Designing a nanobody against an ATP synthase delta/epsilon domain

The target is the ATP synthase F1 complex delta/epsilon subunit N-terminal domain-containing protein from Saganbacteria.

Target sequence: MKAFDLEIIYPGKKAFSAKIVSLVAPALDGKLGILARHAPLLSLLRKGKLEAKQADGKEISFDLDSGLLRAENNRVQVFML

Starting nanobody, numbered sequentially: QVQLQESGGGSVQAGGSLKLSCAASGRTDDINTIGWFRQAPGQDREFVATILVYGVKTYADSVKGRFTISRDNAKNTGYLQMNSLKPEDTAVYYCAASYSDNADRLEDIDYWGQGTQVTVSS

Modelled complex:
Amino acid sequence: MKAFDLEIIYPGKKAFSAKIVSLVAPALDGKLGILARHAPLLSLLRKGKLEAKQADGKEISFDLDSGLLRAENNRVQVFML
Amino acid sequence: QVQLQESGGGSVQAGGSLKLSCAASGRTDDINTIGWFRQAPGQDREFVATILVYGVKTYADSVKGRFTISRDNAKNTGYLQMNSLKPEDTAVYYCAASYSDNADRLEDIDYWGQGTQVTVSS
């Protein structure tokens, strides 16, 4: 699978960055799955678990209360609220 | 600088559980990553799991679903809950700490613990 960039952005802090091949995020209306070359989108995230996989099988996991997901130009940004 | 002290290692039967702890002391203000690597006899030290100060967790494929990493920032302590242990999990487990947020390689680690032995019998 093709890779894309994930950034997790904290208010006033450095962002976490990784190359990933898939992302599942807790959108308001259910789980949102994202792969490389996705269409541009903006989605509010509810309380839940964000999970991403890297090409070598590593799994990234993050629990959040709320957030904003922006996908554009083969990059996904998750803004912590 | 920073000292890391592991505890919680030991021997257990396959299917069992252990919980490792890693207490960080010294000048810990800028430590972003706490994690665990492991080394079996005759093998290179390999990545197990990391957790960032704000809670982003990364797991090796071999342990996902079985191991859970956590941290208590007030105590500067990381924890690795190891469930459903298998004989291939037998290794010396090293606590690791880094100023970097991408510390899943040996070269990214700034501080190491002394190691604690985990032995899983079949």

All structures and outcomes here are computed predictions, untested by experiment.

1. What does p.Val56Pro/p.Asp101Trp do to the nanobody? Val56 in CDR2 rests against target Phe16 and Phe62, while Asp101 in CDR3 grazes target Ala15, Phe16 and Ser17. Prediction: a large loss. No reliable binding pose emerges. Proline may distort CDR2, or tryptophan may crowd the interface.

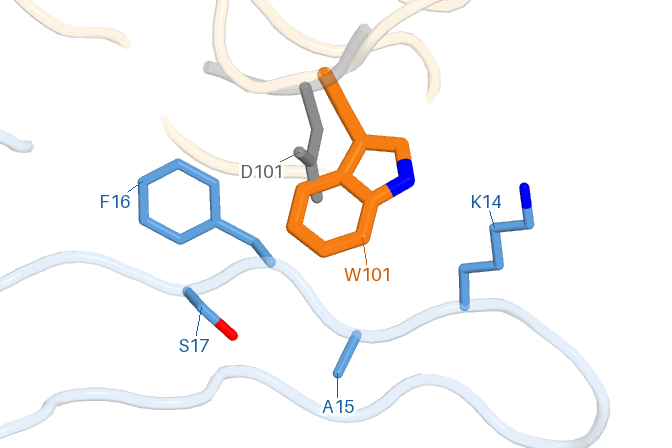
Binder p.Asp101Trp, overlaid on the earlier pose, by target Lys14 to Ser17 (old side chain gray, new orange, target blue). These views use one predicted model apiece and draw its polar contacts as dashes; the discussion ignores those that don't recur across predictions.

2. How does p.Asn32Asp/p.Tyr54Phe/p.Lys57Arg fare? Asn32 in CDR1 has no lasting contact. In CDR2, Tyr54 lies against target Tyr10 and Lys13, hydrogen bonding to the latter, and Lys57 pairs backbones with target Ser61. Prediction: binding improves, and this design becomes the template, the basis for further substitutions. Asp32 brushes target Lys14, Phe54 keeps target Tyr10, and Arg57 retains the pairing while adding a salt bridge to target Asp63. Better charge matching may help, but no substitution can be credited individually.

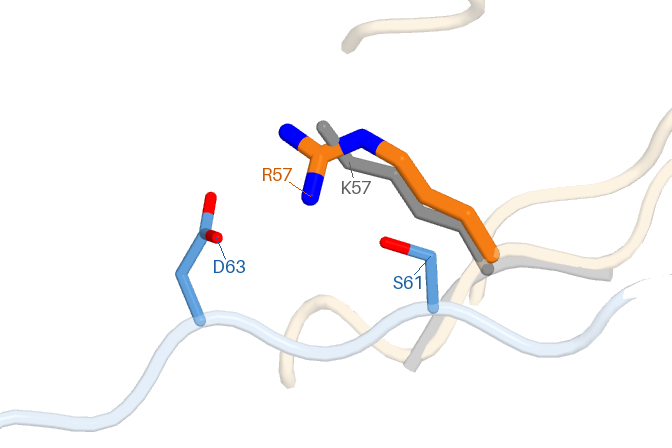
Binder p.Lys57Arg with target Ser61 and Asp63.

3. What follows from p.Asp32Tyr/p.Leu52Met/p.Asp101Phe? Asp32 skims target Lys14, Asp101 now forms a salt bridge with it, and Leu52 in CDR2 leans on target Phe16. Prediction: strongly unfavorable. The model cannot place the binder with confidence. Replacing both acids near that lysine with bulky rings is one possible cause.

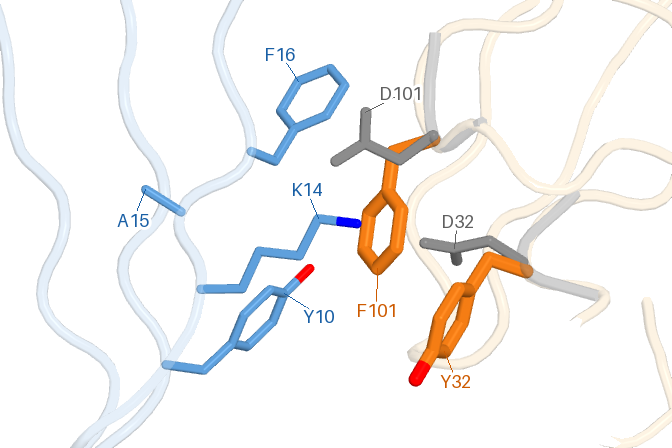
Binder p.Asp101Phe/p.Asp32Tyr, overlaid on the earlier pose, near target Tyr10, Lys14 and Phe16.

4. What about p.Asp101Leu alone? Asp101 pairs its charge with target Lys14. Prediction: essentially no change, and the template stays. Leucine lies against the same lysine, so nonpolar contact apparently makes up for the salt bridge.

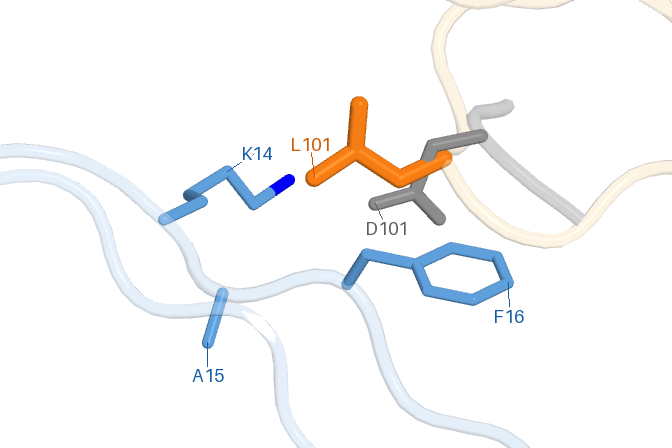
Binder p.Asp101Leu beside target Lys14, Ala15 and Phe16.

5. How does CDR2 respond to p.Gly55Ala/p.Val56Ile/p.Arg57Gln? Gly55 lightly touches target Ser61 and Phe62, Val56 meets target Phe16 and Phe62, and Arg57 bonds to target Ser61 and Asp63. Prediction: far less likely to bind, by the model. The pose becomes uncertain. Glutamine cannot form the salt bridge and alanine restricts the backbone, though neither effect is isolated.

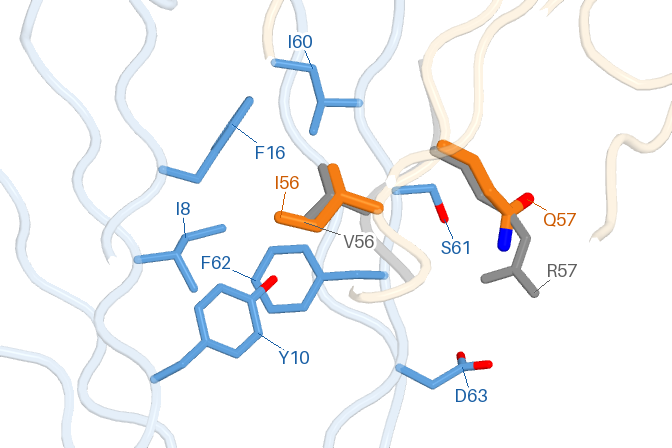
Binder p.Val56Ile/p.Arg57Gln near target Phe16, Ser61, Phe62 and Asp63.

6. What happens with p.Val56Tyr/p.Arg57Thr/p.Thr58His? Val56 sits on the target's Phe16 and Phe62, Arg57 engages its Ser61 and Asp63, and Thr58, also in CDR2, touches its Lys58. Prediction: much inferior by the score. No convincing complex forms, perhaps because larger rings crowd the stretch that pairs with the target's strand.

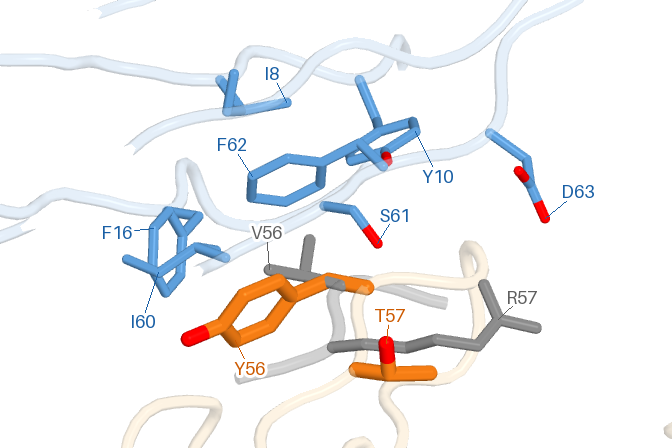
Binder p.Val56Tyr/p.Arg57Thr near target Phe16, Ser61, Phe62 and Asp63.

7. What is the effect of p.Gly55Lys/p.Arg57Lys? Gly55 grazes target Ser61 and Phe62, while Arg57 has its backbone bond to target Ser61 and salt bridge to target Asp63. Prediction: a loss. Lys55 makes the same faint contacts, and Lys57 keeps the backbone bond without the bridge. The missing bridge or the lost flexibility of glycine could be responsible.

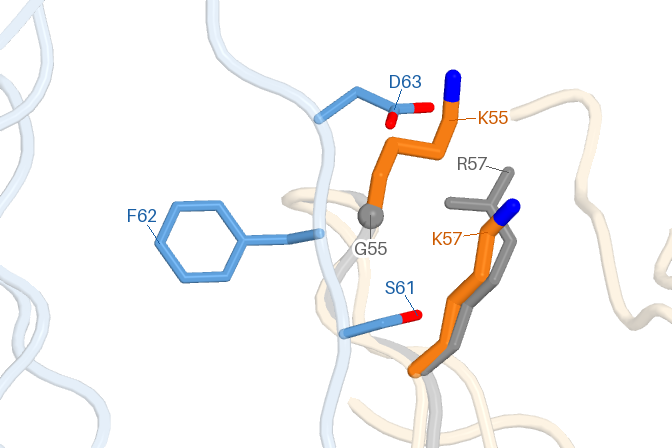
Binder p.Arg57Lys/p.Gly55Lys with target Ser61, Phe62 and Asp63.

8. Does p.Asp32Ile matter? Asp32 only just reaches target Lys14. Prediction: binding is severely impaired. Isoleucine makes no persistent target contact. So faint a lost contact hardly explains the drop, though a small polar residue may support the shape of CDR1.

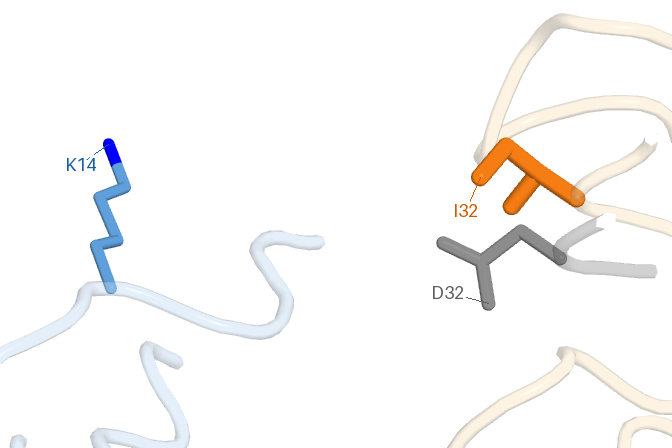
Binder p.Asp32Ile and target Lys14.

9. What does p.Val56Ser do? Val56 nestles against target Phe16 and Phe62. Prediction: highly unfavorable. This substitution alone leaves no dependable pose, suggesting that the aromatic patch needs a nonpolar partner that serine cannot supply.

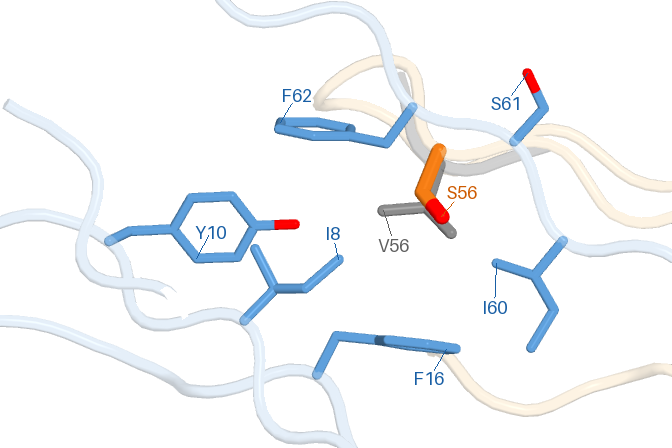
Binder p.Val56Ser, overlaid on the earlier pose, near target Ile8, Tyr10, Phe16 and Phe62.

10. How does p.Leu52Asn compare? Leu52 makes nonpolar contact with target Phe16. Prediction: a gain, giving a new template. Asn52 hydrogen bonds to the backbone of target Ala15. Binder Phe54 also reaches that alanine, while Asn102 in CDR3 meets target Phe16 and bonds to the backbone of target Ser17. The amide probably satisfies an exposed strand edge and lets nearby residues settle closer.

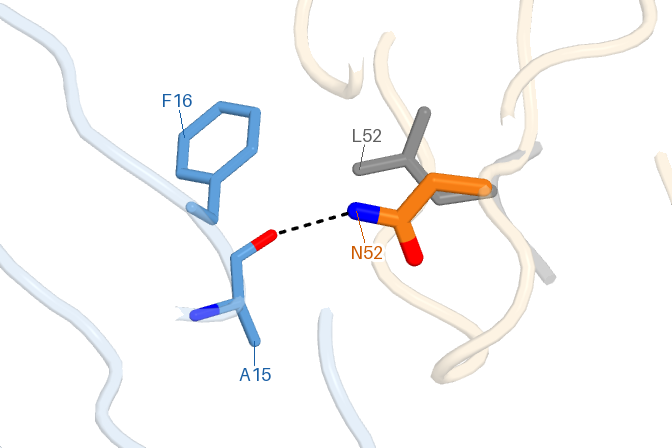
Binder p.Leu52Asn with target Ala15 and Phe16.

11. What comes of p.Asn52Tyr/p.Val56Pro/p.Thr58Tyr? Asn52 bonds to target Ala15, Val56 contacts target Ile8, Phe16 and Phe62, and Thr58 touches target Lys58. Prediction: far inferior by the score. The binder's placement is unresolved. Loss of the amide, added bulk and proline's rigidity are all plausible causes.

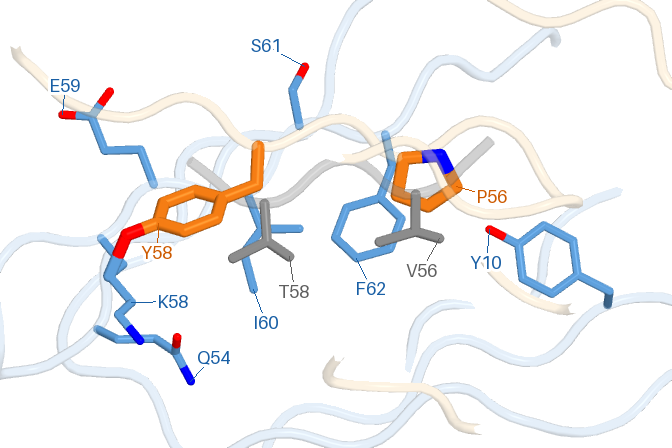
Binder p.Val56Pro/p.Thr58Tyr near target Tyr10, Lys58, Ile60 and Phe62.

12. What difference does p.Asn102Asp make? Asn102 rests on target Phe16 and hydrogen bonds to the backbone of target Ser17. Prediction: a heavy loss. Aspartate keeps the phenylalanine contact but not the bond. Asparagine likely donates a hydrogen to a backbone carbonyl, which a carboxylate cannot do.

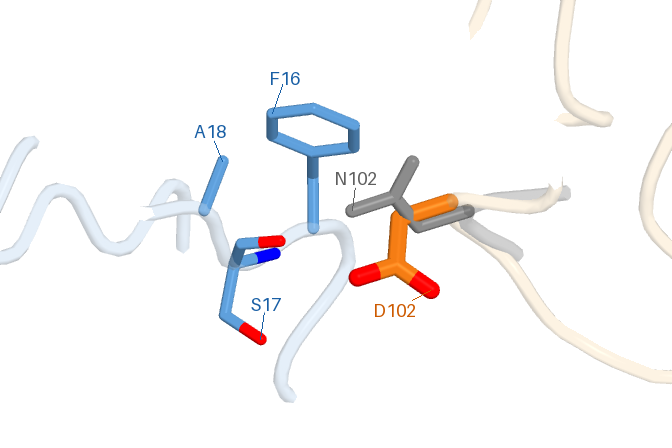
Binder p.Asn102Asp beside target Phe16, Ser17 and Ala18.

13. How does the model judge p.Thr58Ile/p.Arg105Glu? Thr58 lies against target Lys58, and Arg105 in CDR3 has no consistent partner. Prediction: favorable, and the design becomes the template. Ile58 contacts target Phe16 as well as Lys58. Glu105 forms a salt bridge with that lysine, despite sitting near the like charge of target Asp56, and binder Asp104 gains a hydrogen bond to target Gln54. Wider nonpolar contact and charge pairing may both contribute.

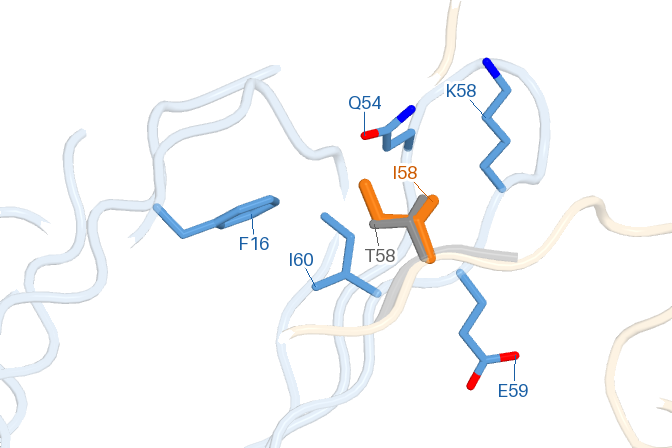
Binder p.Thr58Ile among target Phe16, Gln54, Lys58 and Ile60.

14. What results from p.Asn52Val/p.Phe54Tyr/p.Val56Tyr? Asn52 bonds to target Ala15, Phe54 covers target Tyr10, Lys13 and Ala15, and Val56 meets target Phe16 and Phe62. Prediction: binding becomes much less likely. No trustworthy pose is found. The starting design accommodates Tyr54, so suspicion falls more on the lost amide or the bulk at 56.

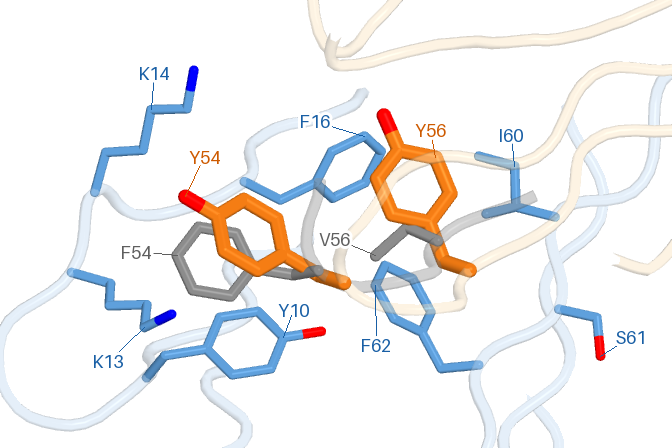
Binder p.Val56Tyr/p.Phe54Tyr near target Tyr10, Lys13, Phe16 and Phe62.

15. What does p.Arg57Phe/p.Glu105Tyr bring? In this template, Arg57 keeps only its backbone bond to target Ser61, and Glu105 pairs with target Lys58 near target Asp56. Prediction: binding is greatly impaired. The model settles on no clear arrangement. Aromatic rings may suit these charged surroundings poorly, though either substitution could dominate.

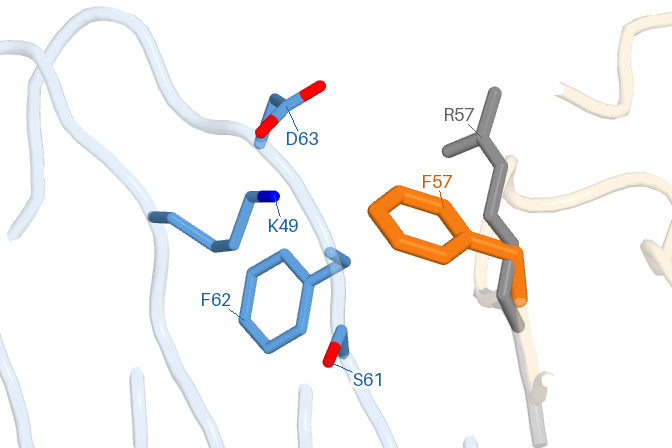
Binder p.Arg57Phe near target Lys49, Ser61, Phe62 and Asp63.

16. What happens with p.Val56Ile/p.Tyr99Arg? Val56 contacts target Phe16 and Phe62, while Tyr99 in CDR3 makes no regular contact. Prediction: about level, so the template stands. Ile56 keeps both phenylalanines and adds target Ile8 and Tyr10, while Arg99 stays unengaged. Isoleucine appears to fit, which points toward the other substitutions as the trouble in design 5.

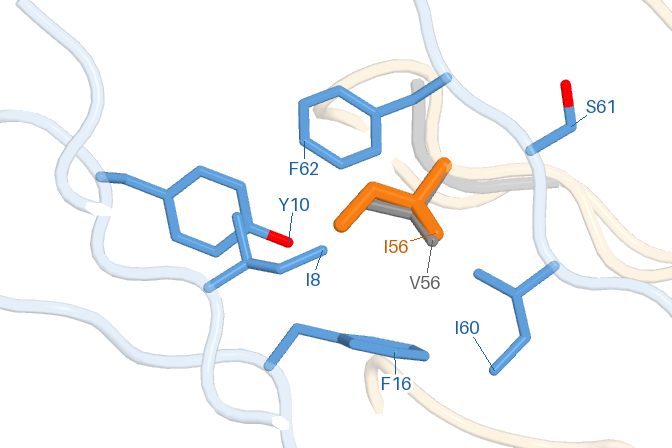
Binder p.Val56Ile among target Ile8, Tyr10, Phe16 and Phe62.

The best overall is design 13, predicted to bind far better than the starting nanobody, with a confidently modelled interface. It carries p.Asn32Asp/p.Leu52Asn/p.Tyr54Phe/p.Lys57Arg/p.Thr58Ile/p.Arg105Glu.

Final sequence: QVQLQESGGGSVQAGGSLKLSCAASGRTDDIDTIGWFRQAPGQDREFVATINVFGVRIYADSVKGRFTISRDNAKNTGYLQMNSLKPEDTAVYYCAASYSDNADELEDIDYWGQGTQVTVSS

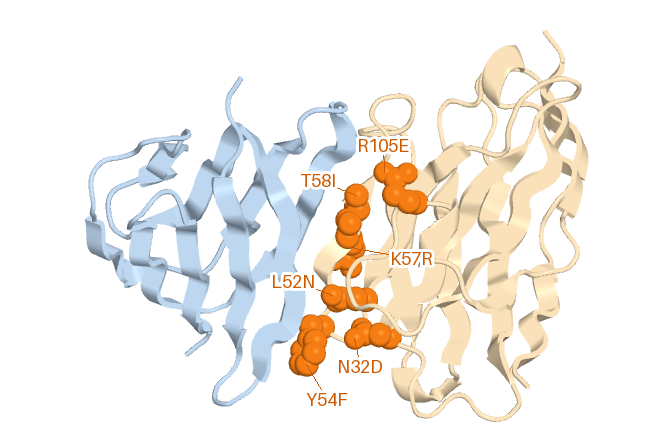
The final complex, target pale blue and binder pale orange, with side chains changed from the start as orange spheres.

The predictions favor a binder that engages the target's strands through their backbones. Binder Arg57 and Tyr59 pair with target Ser61 and Glu59, while the amides of Asn52 and Asn102 bond to target Ala15 and Ser17. Between these strands, target Phe16 and Phe62 suit valine or isoleucine at binder position 56. Binder Ile58 extends this nonpolar contact, and Phe54 covers target Tyr10. Target Lys58 is met by acids at binder positions 104 and 105 and by framework Phe47, while framework Lys64 pairs with target Glu59.

The predictions disfavor serine at binder position 56, aspartate at 102 and isoleucine at 32, whereas 101 accepts aspartate or leucine. Proline or tyrosine at 56, and replacing Gly55 or Arg57, also look risky, although those substitutions appear only in combinations.